Changing a minibinder against the acetolactate synthase small subunit

The target is the acetolactate synthase small subunit from Bacteroidota, possibly just one domain of it.

Target sequence: MKEKRFKLSVFTENMPGMLSRITIIFTRRKINIESLNVSESEVKGISRFKIVVHTSEEQIIKITKQLEKQVDVLKANYYSESDMLLQGLEGTKFSKNTIN

Starting minibinder: SELYNDFMQRIFNELDKYGLPANVERVPKDNGEIILIITLYKGKRSKTIIVKVKEDIDDEKEIEKLFKKVAKKIKKYGKELLSN

All structures and outcomes here are computed rather than measured, and each gain or loss in binding reflects how a structure prediction model scores that variant's interface.

1. The first round changes N to Y at position 5 and Y to F at position 41, and the variant scores far above the starting design. In the binder's first helix, N5 hydrogen-bonds to the backbone of target T27 and lies against T27 and K30. The larger Y5 shifts to the neighbouring target loop, bonding to the K30 backbone and resting on K30 and N32. Position 41, in the second strand, has no lasting target contact either way, so Y5 is the likelier cause, though it is not tested alone. Both changes enter the running best.

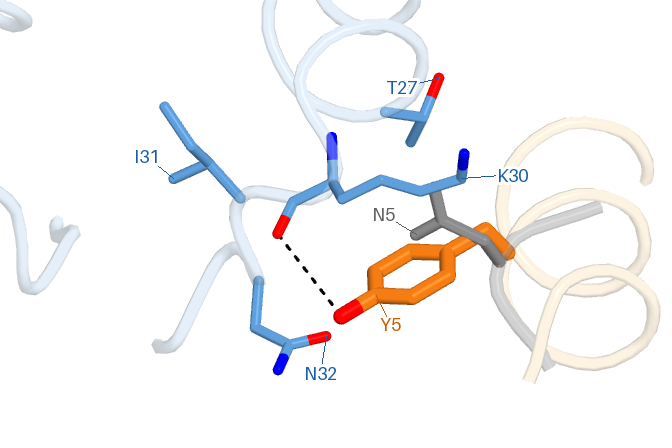
N to Y at position 5 beside target T27, K30, I31 and N32, with the old side chain gray, the new one orange and target residues blue. Here and below, any dashes link polar atoms that lie close in one sampled model; the description keeps to bonds found in a majority of the models.

2. Changing F to Y at position 12 and E to I at position 55 brings a predicted loss. The helix residue F12 sits on target T23 and I33, and tyrosine adds T27, while Y5 picks up a hydrogen bond to target N32. However, the loop residue E55 also bonds to N32, which isoleucine only grazes. Losing that polar partner may outweigh the additions, but the two changes cannot be separated.

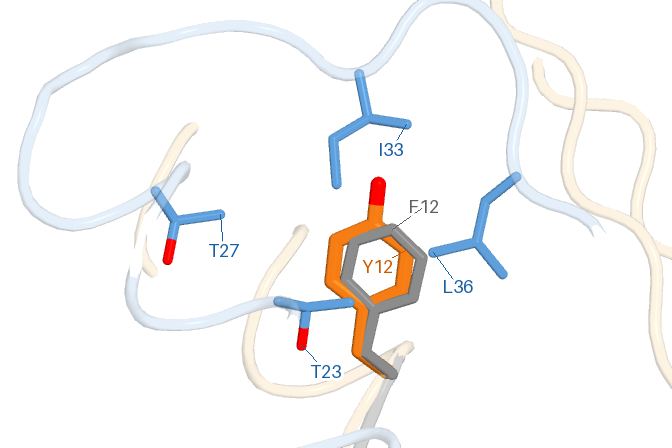
F to Y at position 12, with target T23, T27, I33 and L36.

3. With E to L at position 25, the design ranks far worse than the running best. E25, in the binder's first strand, lies against target S35 and hydrogen-bonds to it. Leucine has no polar group to offer and merely brushes E34 and S35, suggesting that this spot needs a partner for the serine.

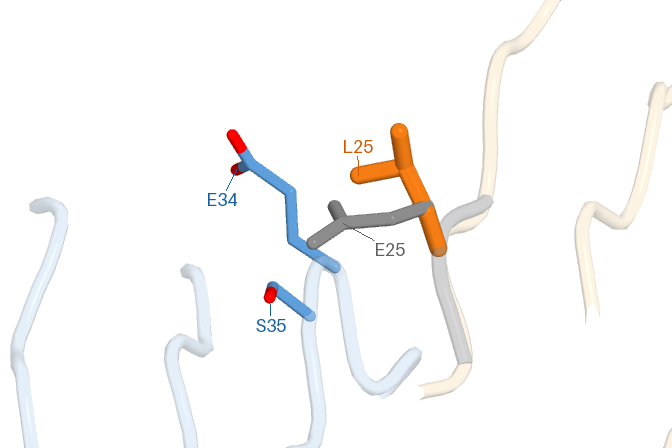
E to L at position 25, near target E34 and S35.

4. Next comes Q to R at position 9, which is far inferior by the score. Q9 nestles against T23, I24 and T27 of the target helix, bonding to both threonines and to the backbone of S20 and I24. With arginine, the model cannot place the binder reliably. An amide both donates and accepts hydrogen bonds, and a longer, charged side chain that only donates probably cannot fill that role.

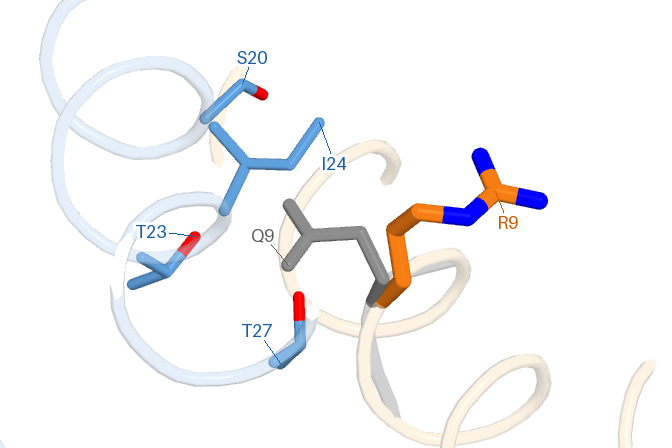
Q to R at position 9, facing target S20, T23, I24 and T27.

5. A change of P to K at position 21 produces a large predicted loss. P21, in the loop leading into the first strand, rests on target S39. Lysine keeps that contact and also reaches E40, so the contacts do not explain the drop. Proline's rigidity may help shape the loop.

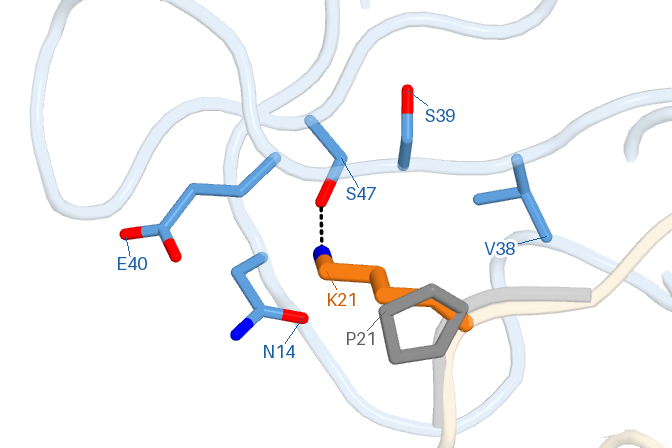
P to K at position 21, with target V38, S39 and E40.

6. This round pairs F to Q at position 12 with R to A at position 26, and it scores far below the running best. F12 supplies an aromatic surface for target T23 and I33, while R26 lies along target N32 and E34 and pairs its backbone with that of E34. The variant has no dependable binding position. Both changes strip away side-chain bulk, and either could be responsible.

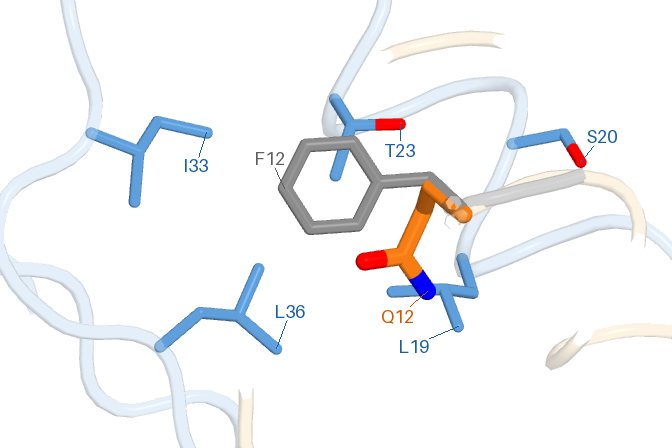
F to Q at position 12, with the variant laid onto the earlier design's pose near target L19, S20, T23, I33 and L36.

7. After D to Q at position 16, the design ranks far worse. D16 sits where the target helix begins, touching G17 and L19 and hydrogen-bonding to the backbone of G17 and S20 and to the S20 side chain. The glutamine variant yields no trustworthy pose. The first turn of a helix exposes backbone NH groups and a partial positive charge, which plausibly suit a carboxylate much better than a neutral amide.

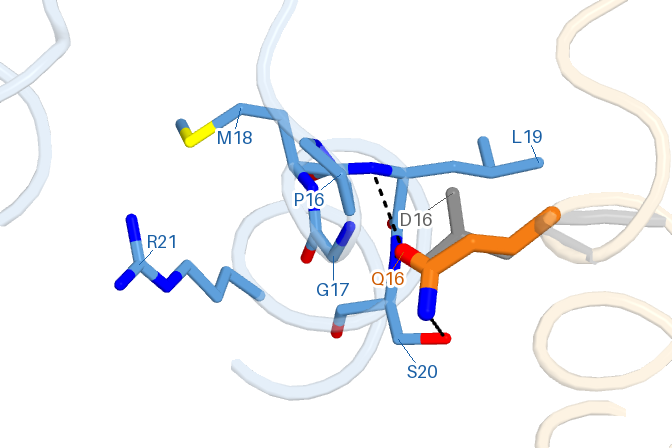
D to Q at position 16, beside target G17, M18, L19 and S20.

8. Changing N to G at position 23 is inferior by the score. N23, in the first strand, hydrogen-bonds to target N37, whereas glycine makes only glancing contact with L36 and N37. The missing bond is a likely cause, and glycine's flexibility may also loosen the strand.

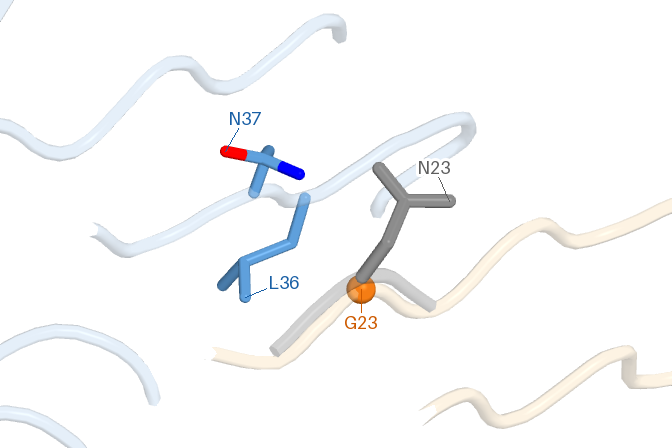
N to G at position 23, opposite target L36 and N37.

9. Two loop changes, L to V at position 20 and P to L at position 21, give a large predicted loss. Position 20 gives up its faint contact with target V38, while L21 touches both V38 and S39, where proline touches only S39. The contacts again say little. Both variants lacking P21 fare badly, which fits a structural role for proline, although V20 may contribute here.

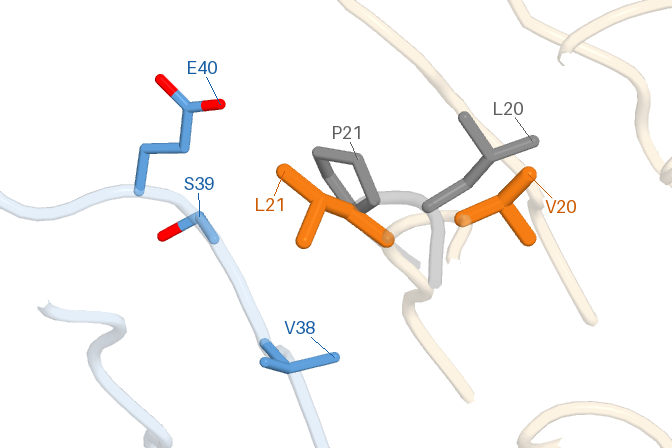
P to L at position 21 and L to V at position 20, near target V38, S39 and E40.

10. With D to V at position 16, the variant scores far below the running best. Valine cannot make aspartate's side-chain hydrogen bonds to target G17 and S20, and the binder's placement becomes uncertain. A compact side chain is apparently not enough without the carboxylate.

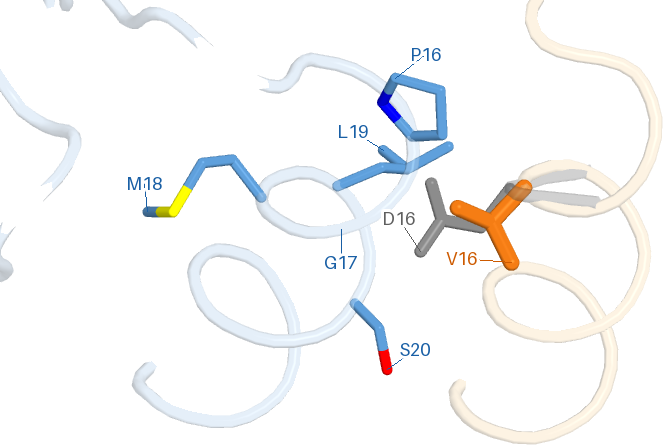
D to V at position 16, with target G17, M18, L19 and S20.

11. Changing A to V at position 22 brings a predicted gain. This first-strand residue already pairs its backbone with target V38, and valine keeps that bond while adding side-chain contact with V38. Y5 also bonds to target N32 in this model. Valine favors strands and offers more nonpolar surface, both plausible reasons for the gain. V22 joins the running best.

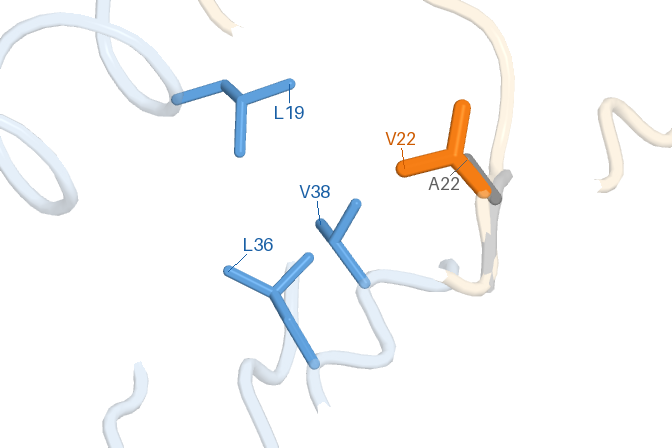
A to V at position 22, near target L19, L36 and V38.

12. Together, F to Y at position 12 and V to L at position 22 score about level with the running best. Y12 adds target T27 and L36 to its contacts with T23 and I33. L22 retains its hold on target V38 and reaches L36, as does binder V24, while P21 leaves target S39. The extra contacts bring no net benefit, perhaps because the changes offset each other, and neither is kept from this round.

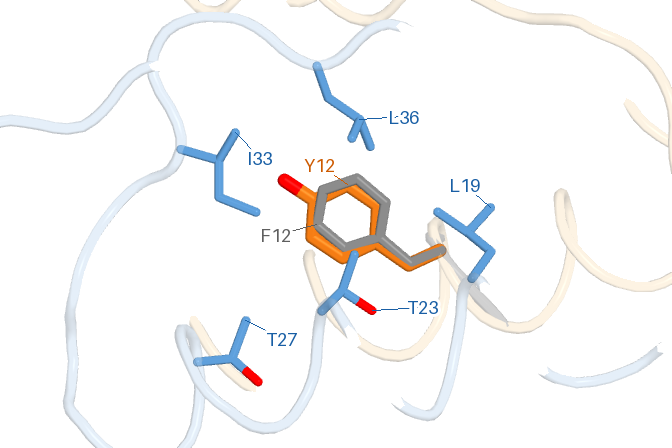
F to Y at position 12, with target L19, T23, T27, I33 and L36.

13. Combining D to W at position 16 with V to K at position 24 is far inferior by the score. D16 normally bonds to the start of the target helix, and V24 pairs its backbone with target L36. No reliable pose emerges for the variant. Tryptophan removes the carboxylate and lysine puts a charge near nonpolar L36, so either could do the damage.

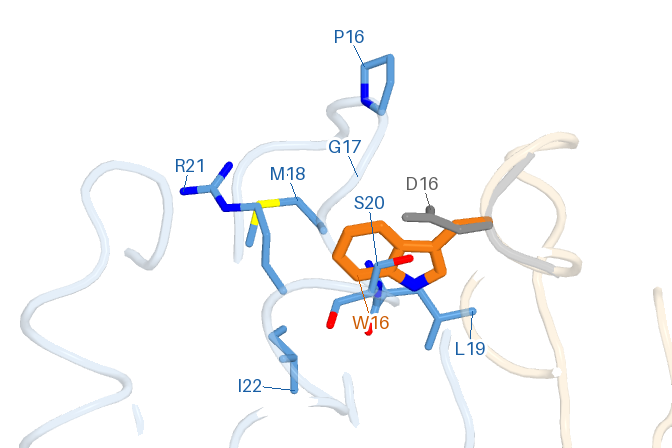
D to W at position 16, with the variant laid onto the earlier design's pose beside target G17, M18, L19 and S20.

14. With Y to I at position 5 and R to K at position 26, the design ranks worse. I5 touches target T27 and K30 but lacks tyrosine's hydrogen bonds to the K30 backbone and N32. K26 stays paired with target E34 but lets go of N32 and I33. Binder E25 also loses its bond to target S35, although F12 gains target L19 and L36. A looser hold around N32 may explain the result, and both changes contribute to that.

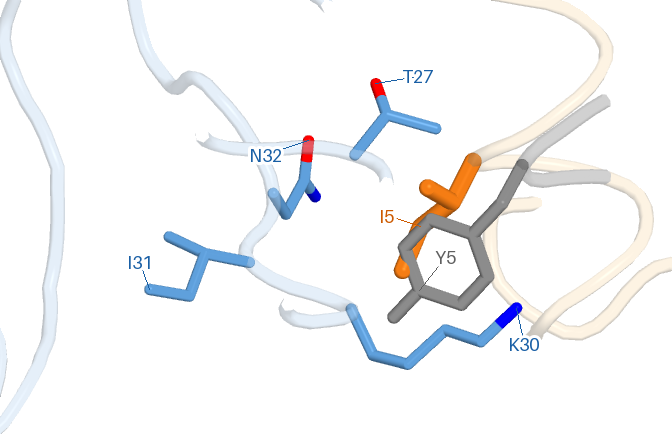
Y to I at position 5, beside target T27, K30, I31 and N32.

15. Three changes, V to L at position 22, K to M at position 54 and I to T at position 57, prove superior by the score. L22 keeps the backbone bond to target V38 and spans both L36 and V38. Binder F12 gains target T27 and L36, while P21 leaves target S39. Positions 54, in the third strand, and 57, in a loop, have no persistent target contact before or after. Fuller nonpolar packing around L36 is a reasonable explanation, but L22 is never tested alone and the other two could act through the fold. All three carry into the running best.

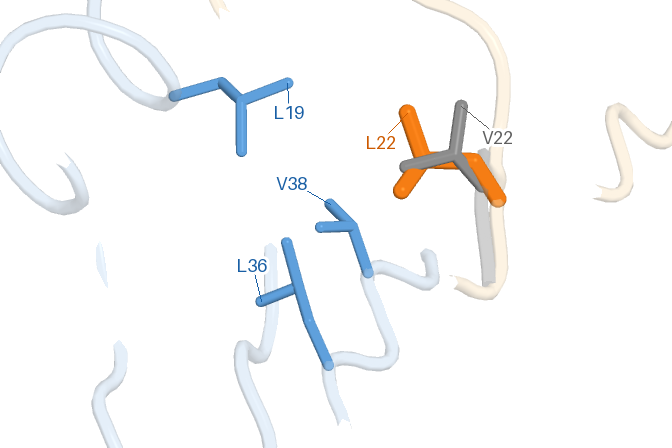
V to L at position 22, near target L19, L36 and V38.

16. Changing Y to Q at position 4 and D to Y at position 16 causes a large predicted loss. Either residue at position 4 only skims target N32. Y16 lies against target P16, G17 and L19 but makes none of aspartate's hydrogen bonds. The Y5 bond to target N32 also disappears, as do the contacts of F12 with target T27 and R26 with target I33. Earlier rounds make position 16 the main suspect.

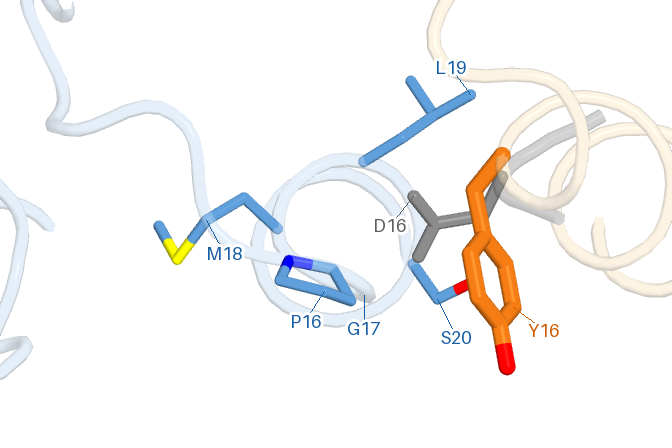
D to Y at position 16, with target P16, G17, L19 and S20.

17. The pair D to L at position 16 and E to R at position 25 ranks far worse. L16 touches target P16, L19 and S20 without hydrogen-bonding, and R25 loses the bond to target S35, hardly contacting it or E34. F12 also slips off target T27. Single changes at both positions have already been costly, so each may share the blame.

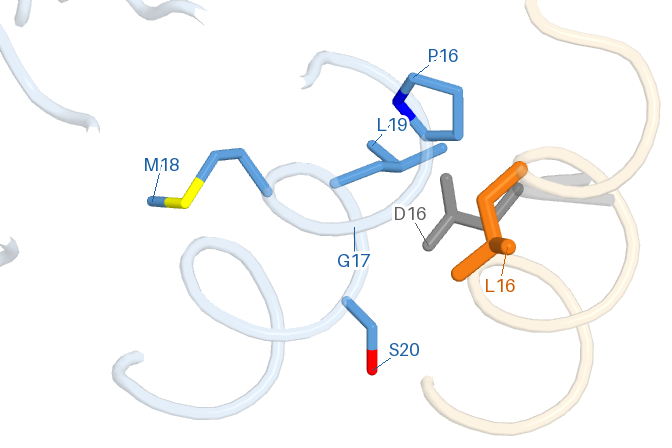
D to L at position 16, with target P16, G17, L19 and S20.

18. Changing D to E at position 16 scores below the running best. Glutamate still touches target G17 and L19 and bonds to the backbone all the way from G17 to S20, but it misses the S20 side chain. The drop is milder than for the other variants at this position, suggesting that the negative charge matters greatly and that aspartate's shorter reach fits better.

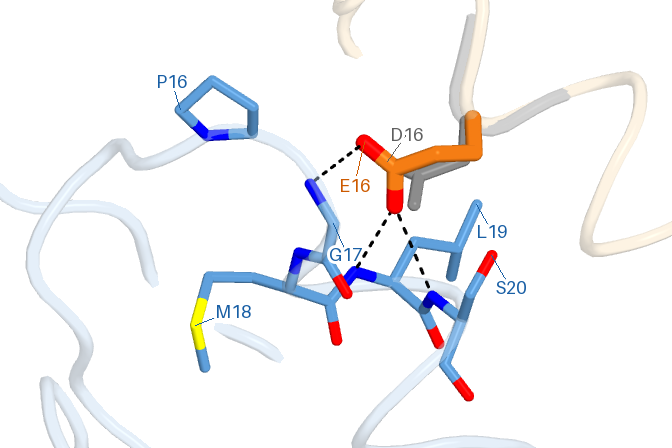
D to E at position 16, beside target G17, M18, L19 and S20.

The best design overall comes from round 15 and carries Y5, L22, F41, M54 and T57. It scores far above the start, and its interface is predicted with confidence.

Final sequence: SELYYDFMQRIFNELDKYGLPLNVERVPKDNGEIILIITLFKGKRSKTIIVKVMEDTDDEKEIEKLFKKVAKKIKKYGKELLSN

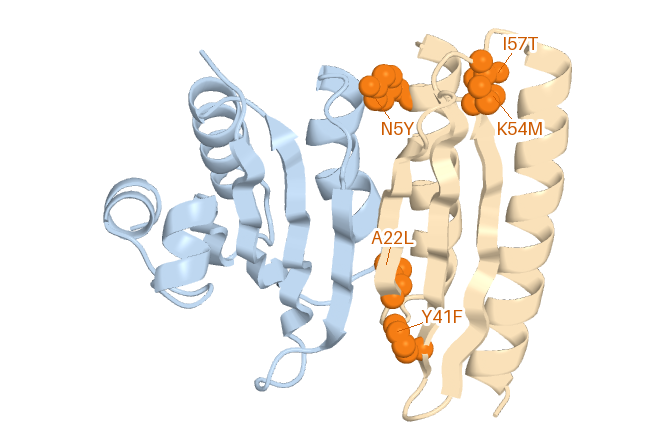
The final complex, with the target pale blue, the binder pale orange and side chains that differ from the start as orange spheres.

The predictions favor a binder that lays a helix against the target helix and pairs a strand with target residues E34 to V38. The binder helix does best with D16 at the start of the target helix and Q9 bonding to target T23 and T27. The best design also has an aromatic F12 over target T23, I33 and L36, Y5 at target K30 and N32, and N13 bonding to target S20, though N13 is never varied.

Along the binder strand, the favored pattern alternates. Nonpolar side chains at 22 and 24 cover target L36 and V38, with valine or probably leucine preferred to alanine at 22, while polar N23 and E25 bond to target N37 and S35. R26 and E55 meet the target around N32, though they are only changed alongside other residues. The predictions argue against replacing D16, even with glutamate, and against arginine at 9, glycine at 23, leucine at 25 or removing P21. Added packing seems to help only where the existing hydrogen bonds survive.